Side-chain replacements in a minibinder against a Nonomuraea DUF1579 domain-containing protein

This site on a DUF1579 domain-containing protein from Nonomuraea poses the problem of gripping a surface built largely from loops. Glycines and prolines are common there, interspersed with aliphatic, aromatic and a few polar or charged side chains, so a binder must fit against main chain and small rings as well as more prominent groups. All structures and binding effects described here were computed, and none was measured.

Target sequence, possibly one domain of the protein: MSNDPALQALARLVGTWKITGGHEGTVTYRWMNDHFLQQDVRLGDTFGIEIIGRERKLMAEPGADITSRYYGDDGSTLGYTYEILGDTLTIWAGERGSPAYYQGTFSADDTTLNGAWVYPGGGGYISNAERVS

Starting binder, 92 residues: GLKSFVFEFKDPEGNTWFAVFNPDLEADEPVYILWIFKVSAKTNFFELVLPFIKGVTEKEADEIVAILDAGKGDPDKAVYEVYEKFAPEFLQ

Co-folded model of the target and the binder:
């Protein structure tokens, strides 16, 4: 990783996590290369792959935000925006500032990430992660 | 000024839809930005329907809610109608 502290913060996600709450299953994060984190998703009967990083258009600087594209086993293609600030992970559905988002807090030893997806207008569901590896 | 509000409904497949009307604080006029989300009953994933619609007046927001409420039995069609009337440039 070259000098990109915001992208490097995503290293806290690397490994395999058991997910409970509104989803149940397993996710695995690993660096695909120096620029992109890959998340393999198996929640319930759903399988997908999500690629997370700073997208770059031809001849442009990398994007200011860390964004992702999820590719699901039903052909779905979903976009999100990721930020780790301190111990807090925020994942907006779509772009930064979205009224629909996940927010969770890492434990001090990075063995848990407890949080929730928030519906626009209030409510939502819990989505907690326990590190398996 | 305008206040944020959300119109929420369920479709026949059990998905939850949110039409979110947020005041556009960067606009000189009293208009909303409209965001539409679907939360899949199968996966619980939050799916943003893109693109979001800017420049929505309070009267237009009422019309959009009426379209979505009347069409919530087939929300993909209702959402297409909203784009057709209020943001046709996004339909190709």
């Amino acid at each position: 990783m070259s000098n990109d502290p915001a992208l490097q913060a995503l290293a806290r996600l690397v490994g395999t996590w058991k997910i409970t709450g509104g989803h149940e299953g397993t996710v695995t994060y690993r660096w695909m290369n120096d620029h992109f984190l890959q998340q393999d998703v198996r929640l319930g009967d759903t399988f997908g792959i999500e690629i997370i990083g700073r997208e770059r258009k031809l001849m442009a600087e990398p994007g200011a935000d860390i964004t992702s594209r999820y590719y699901g086993d039903d052909g779905s293609t979903l976009g999100y925006t990721y930020e780790i600030l301190g111990d807090t992970l925020t994942i907006w559905a779509g772009e930064r500032g979205s009224p629909a988002y996940y927010q969770g807090t890492f434990s001090a030893d990075d063995t848990t990430l407890n949080g929730a997806w928030v519906y626009p207008g209030g409510g939502g569901y819990i989505s907690n992660a326990e590190r398996v590896s | 000024g305008l206040k944020s509000f959300v119109f929420e409904f369920k479709d026949p497949e059990g998905n939850t839809w949110f039409a979110v009307f947020n005041p556009d604080l960067e606009a000189d006029e009293p208009v909303y930005i409209l965001w539409i989300f679907k939360v899949s009953a199968k996966t619980n994933f939050f799916e943003l329907v893109l693109p979001f619609i800017k420049g929505v007046t309070e009267k237009e927001a009422d019309e959009i809610v009426a379209i979505l409420d009347a069409g919530k039995g087939d929300p993909d069609k209702a959402v297409y109608e909203v784009y057709e009337k209020f943001a046709p440039e996004f339909l190709q």

In the starting model, binder strand residues Val6, Phe18, Val20, Trp35, Phe37 and Val39 covered the target loops around Pro99 and Pro120. A binder loop, Thr43 to Phe46, reached target residues including His23, Leu43, Thr46 and Tyr119. Each variant was made from the best design so far and compared with it. All replacements were in the binder.

1. Phe37Trp was expected to hurt binding greatly. The phenylalanine, on the binder's third strand, had rested against target Ala93, Pro99, Ala100 and Pro120, whereas the variant could not be placed reliably on the target. The larger indole probably did not fit this space, and it was not kept.

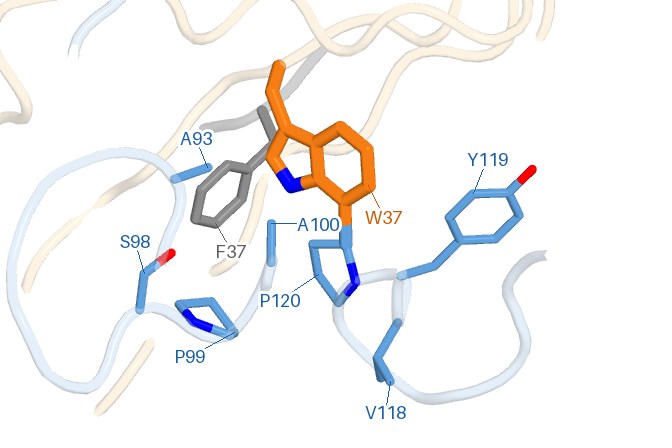
Phe37Trp, with the old side chain in gray, the new one in orange, and target residues including Ala93, Pro99, Ala100 and Pro120 in blue. Only one of the repeated predictions is pictured each time, with dashes for its possible hydrogen bonds; the description keeps to bonds found in a majority of the models.

2. For Phe18Leu, Trp35Val and Phe45Asp together, the predicted effect was strongly negative. Binder Phe18 had met target Tyr119 and Pro120, Trp35 had covered target Glu95, Ser98 and Pro99, and Phe45 had lain among target His23, Leu43, Thr46, Tyr70 and Leu78. No dependable complex emerged. Lost aromatic surface on the strands and a carboxylate beside the target leucines were both plausible causes, but could not be separated. The starting design was retained.

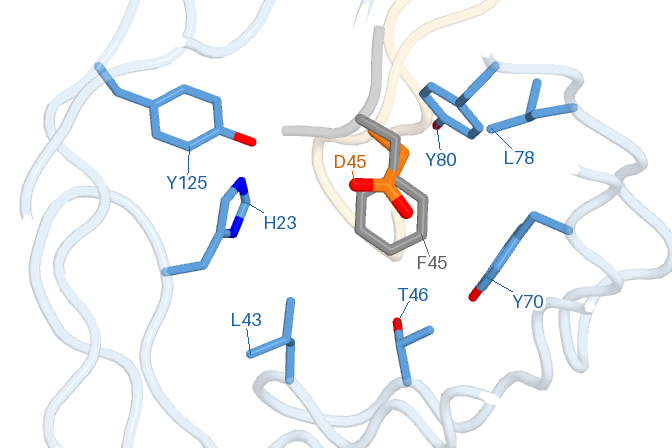
Phe45Asp near target His23, Leu43, Thr46, Tyr70 and Leu78.

3. Combining Phe37Ala, Phe46Tyr and Glu47Lys was expected to hurt severely, and left the binding geometry unresolved. Alanine removed the ring facing target Pro99 and Pro120. Tyrosine added a hydroxyl where binder Phe46 had met target Ala100, Trp117, Val118, Tyr119 and Tyr125, and lysine reversed a charge beside target Leu78. A cavity, an unsatisfied polar group or the altered charge might each have contributed. None of the replacements was kept.

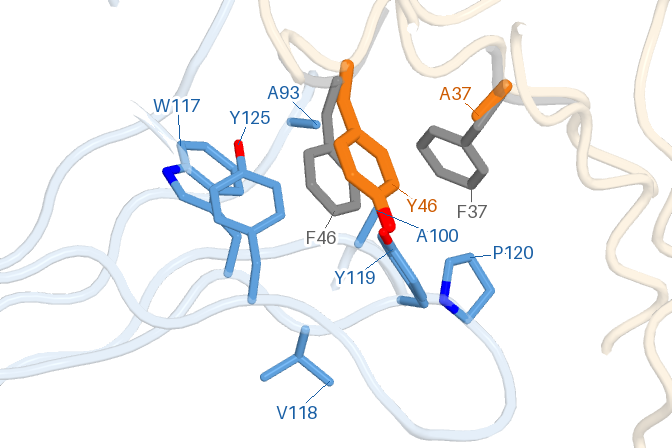
Phe46Tyr and Phe37Ala, with the variant superimposed on the earlier design's pose, near target Ala100, Trp117, Tyr119 and Pro120.

4. Phe37Ala, Phe46Leu and Phe52Asp had a strongly negative predicted effect and were set aside. Positions 37 and 46, which had both touched target Ala100, shrank together, while binder position 52 gained a negative charge where its ring had leaned on target Glu95. Underfilling and charge repulsion were reasonable explanations, although there was no trustworthy bound model in which to examine them.

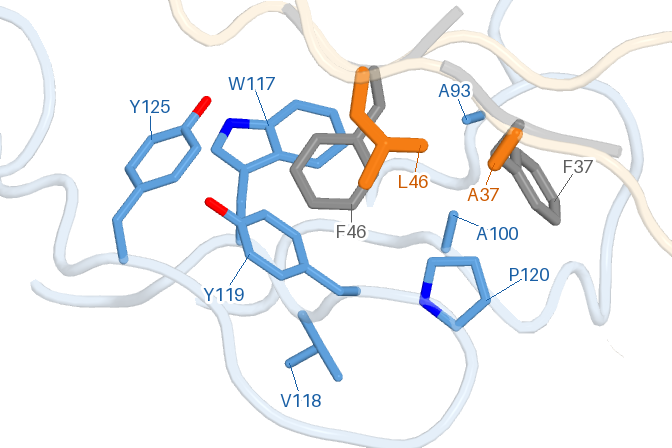
Phe46Leu and Phe37Ala beside target Ala93, Ala100, Trp117, Tyr119 and Pro120.

5. Phe37Leu was expected to help greatly. Leucine only grazed target Ser98, Pro99, Ala100 and Pro120, but contacts shifted around it. Binder Trp35 reached target Gly97, binder Val49 met target Ala93, and binder Asn44 gained a backbone hydrogen bond to target Tyr119 while losing its bond to the main chain of target Gly22. Binder Phe18 and Thr43 lost their packing against target Tyr119 and Thr46, respectively. A smaller, still hydrophobic side chain may have let the surrounding interface settle more favorably. This variant became the best design so far.

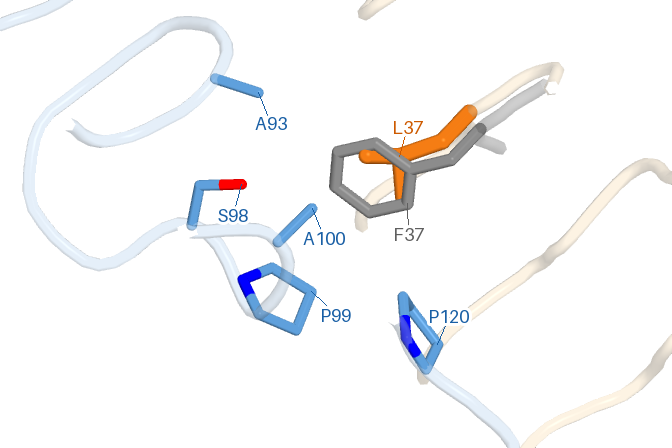
Phe37Leu with target Ala93, Ser98, Pro99, Ala100 and Pro120.

6. With Leu37Ile, Phe46Val and Glu60Asp, the predicted effect was strongly positive. Isoleucine sat against target Pro99 and Ala100, which leucine had only brushed, and its β-branched shape generally suits a strand. In the binder loop, Val46 kept the phenylalanine's contacts with target Ala93 and Tyr119, gave up Ala100 and Trp117, and added Leu78 and a backbone hydrogen bond to Tyr119. Binder Phe52 lost a backbone hydrogen bond to target Glu95, and helix position 60 had no persistent target contact before or after. Compact nonpolar residues appeared to suit the region, though no replacement could be credited alone. All three were carried forward.

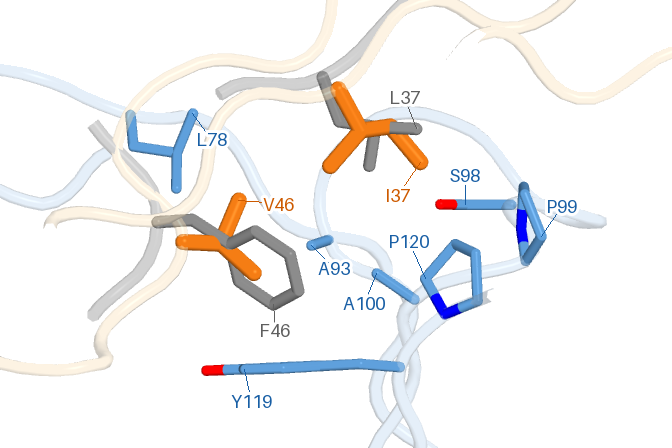
Phe46Val and Leu37Ile among target Leu78, Ala93, Pro99, Ala100 and Tyr119.

7. Ile37Trp was expected to hurt by a large margin. Isoleucine had fitted against target Pro99 and Ala100, but with tryptophan the binder had no well-defined placement. As in variant 1, crowding was the likely cause, and having the smaller valine at binder position 46 did not rescue it. Ile37 stayed.

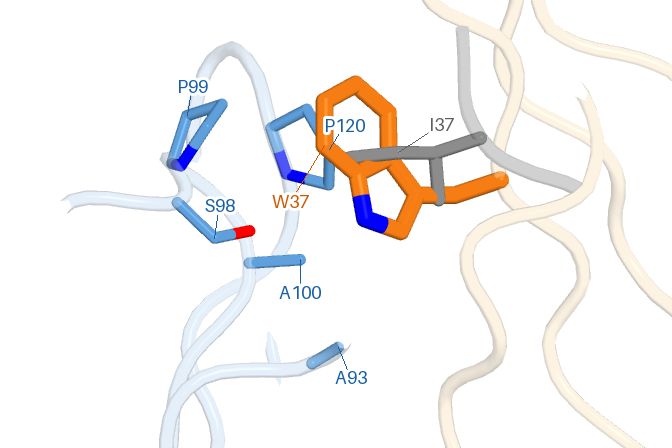
Ile37Trp beside target Ala93, Pro99, Ala100 and Pro120.

8. The predicted effect of Lys3Glu, Val46Ile and Phe52Pro was neutral. Binder Ile46 preserved the contacts with target Ala93 and Tyr119, including the backbone hydrogen bond, and traded target Leu78 for Trp117. Proline met target Glu95 as phenylalanine had, and binder position 3 made no lasting contact. A slightly larger β-branched residue thus seemed acceptable at 46, and an aromatic ring dispensable at 52. The variant was not adopted.

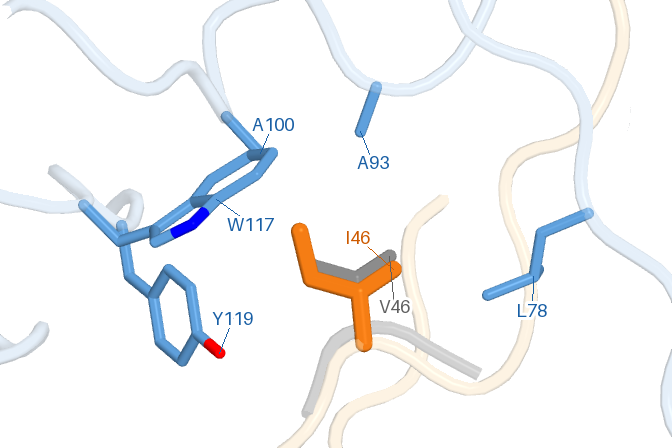
Val46Ile near target Leu78, Ala93, Trp117 and Tyr119.

9. Val6Thr, Ile37Leu and Val49Ala were together expected to make little difference. Binder position 6 lost its marginal contact with target Pro120, while Leu37 lay against target Pro99, Ala100 and Pro120. Binder Ala49 kept target Ala93 but not Gly94, and binder Phe52 regained its backbone hydrogen bond to target Glu95. Leucine and isoleucine both appeared workable at 37, although offsetting effects could not be excluded. The best design so far was unchanged.

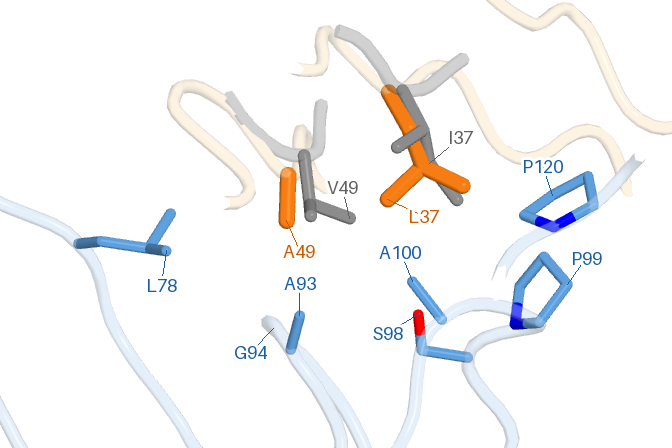
Ile37Leu and Val49Ala with target Ala93, Gly94, Pro99, Ala100 and Pro120.

10. Val49Met had a negative predicted effect. Valine, on the binder's fourth strand, had covered target Ala93 and Gly94, whereas methionine met only Ala93. Binder Val46 also lost target Leu78, although binder Ile37 gained target Pro120. The long, flexible chain probably fitted these small target residues less closely and disturbed the neighboring binder loop. Valine was retained.

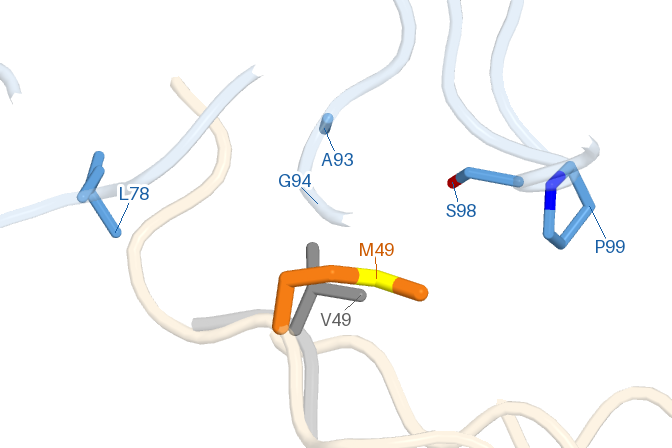
Val49Met near target Leu78, Ala93 and Gly94.

11. Leu48Gln was expected neither to help nor to hurt. Leucine, also on the fourth strand, had made only glancing contact with target Leu78. Glutamine lay against target Gly94 and Glu95 and hydrogen-bonded to both the main chain and side chain of Glu95. These bonds may only have repaid the cost of removing water from the polar groups. The replacement was not kept.

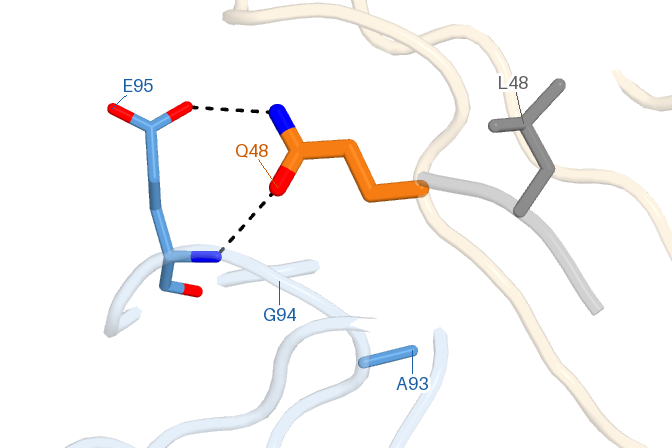
Leu48Gln, with the old binder superimposed on the new pose, beside target Ala93, Gly94 and Glu95.

12. Trp35Tyr, Glu47Arg and Phe52Asn were jointly expected to hurt. Tryptophan had spanned target Glu95, Gly97, Ser98 and Pro99, of which tyrosine reached only Pro99. Binder Arg47 lay against target Leu78, and Asn52 hydrogen-bonded to target Glu95. Among other shifts, binder Val46 lost target Leu78 and Ala93, and binder Asn44 exchanged its backbone bond to target Tyr119 for a bond to the main chain of target Gly22. Reduced coverage at 35 or looser packing at 46 could have explained the result. The variant was dropped.

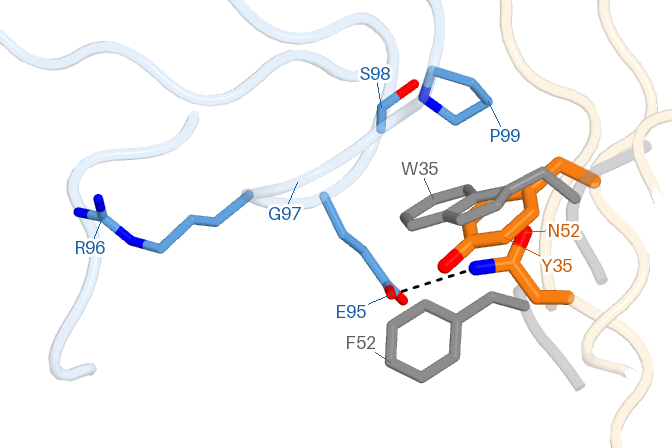
Trp35Tyr and Phe52Asn along target residues Glu95 to Pro99.

13. For Val46His, the predicted effect was strongly negative. Valine had nestled among target Leu78, Ala93 and Tyr119, and with histidine no convincing bound arrangement was found. A polar imidazole was probably a poor match for these largely nonpolar surroundings, and its shape may have added to the difficulty. Val46 was kept.

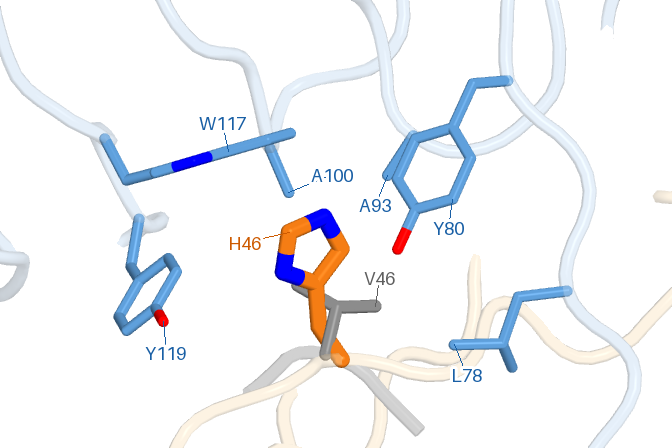
Val46His among target Leu78, Tyr80, Ala93, Trp117 and Tyr119.

14. Phe52Tyr left predicted binding about the same. Either ring on this binder loop leaned on target Glu95, and the hydroxyl added no hydrogen bond to the target. Changes elsewhere apparently balanced out; for example, binder Phe18 gained target Tyr119, binder Trp35 lost target Glu95, and binder Ile37 exchanged target Pro99 for Pro120. Phe52 remained.

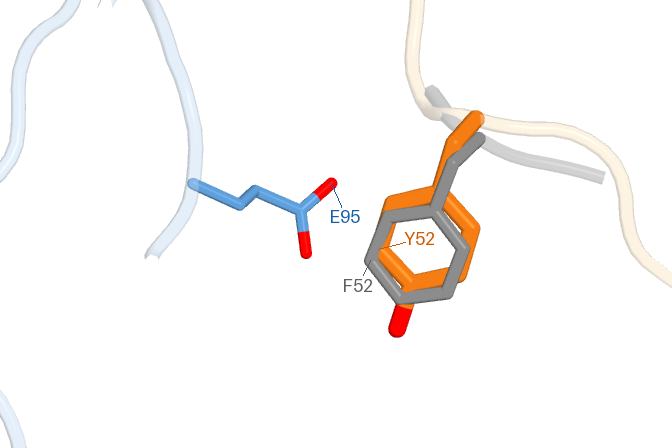
Phe52Tyr beside target Glu95.

15. Lys59Glu had a neutral predicted effect. Neither residue at this binder helix position touched the target consistently, which probably explained why reversing the charge mattered so little. It was not carried forward.

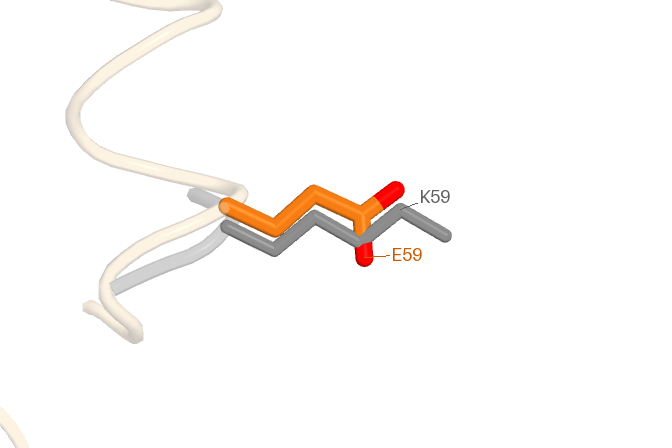
Lys59Glu, with no target residue near enough to be drawn.

16. Together, Phe18Glu, Trp35Lys and Phe45Tyr were expected to hurt greatly, and the binder's position became uncertain. Charged side chains replaced the rings that had covered target Pro120 and the target loop from Glu95 to Pro99. A hydroxyl was also added where binder Phe45 had met target His23, Leu43 and Thr46. Burying any of these polar groups could have been costly, but their shares were unknown. None was kept.

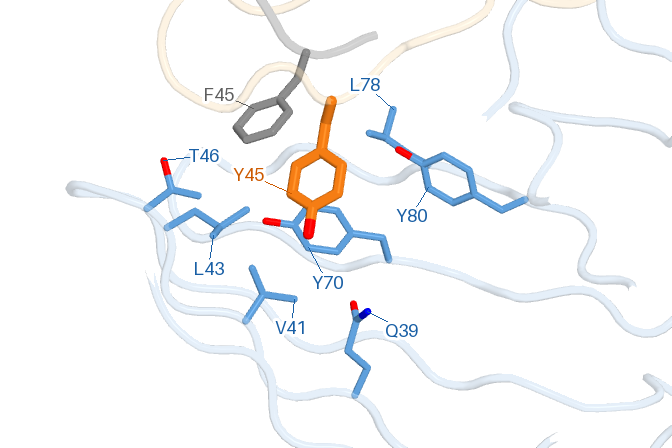
Phe45Tyr near target Leu43, Thr46, Tyr70, Leu78 and Tyr80.

17. Lys3Glu alone was expected to have no appreciable effect. As in variant 8, this binder loop position formed no stable target contact with either charge, and the lysine was retained.

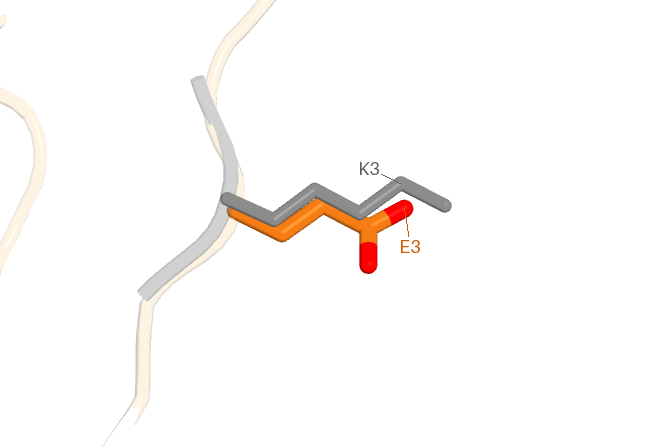
Lys3Glu, with no target residue close enough to appear.

The best design overall was variant 6, which differed from the start by Phe37Ile, Phe46Val and Glu60Asp. It was predicted to bind far better than the starting design, and its interface was modelled with confidence.

Final sequence: GLKSFVFEFKDPEGNTWFAVFNPDLEADEPVYILWIIKVSAKTNFVELVLPFIKGVTEKDADEIVAILDAGKGDPDKAVYEVYEKFAPEFLQ

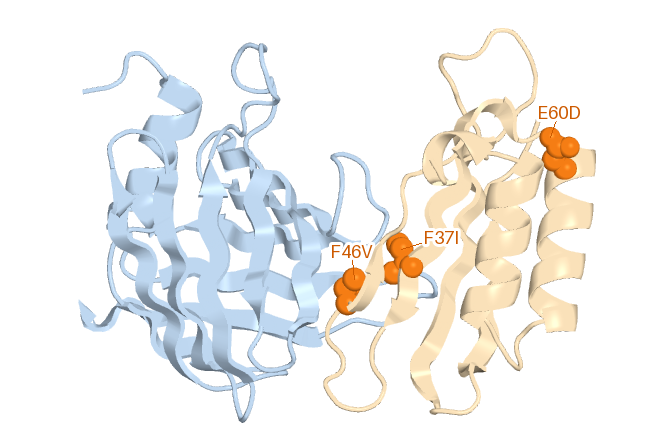
The whole final complex, with the target in pale blue, the binder in pale orange, and the side chains that differ from the start as orange spheres.

The predictions favored a mostly nonpolar binder face with compact aliphatic residues at its center. These were isoleucine or leucine at 37 against target Pro99 and Ala100, valine or isoleucine at 46 against target Ala93 and Tyr119, and a small residue such as valine at 49 against target Ala93 and Gly94. Around them, the favored design kept Phe18 on target Pro120, Trp35 across the target loop from Glu95 to Pro99, and Phe45 against target His23, Leu43 and Thr46, although these aromatics were replaced only in combinations. Binder Val20 and Val39, which were never varied, added packing, and binder residues 43, 44 and 46 supplied backbone hydrogen bonds to target His23 and Tyr119.

Binder positions 3, 48, 52 and 59 tolerated some change without predicted benefit, even when new hydrogen bonds formed. The predictions disfavored tryptophan or phenylalanine at 37, histidine at 46 and methionine at 49, along with combinations that cut position 37 down to alanine or put smaller or charged residues in place of the aromatics at 18, 35 and 45.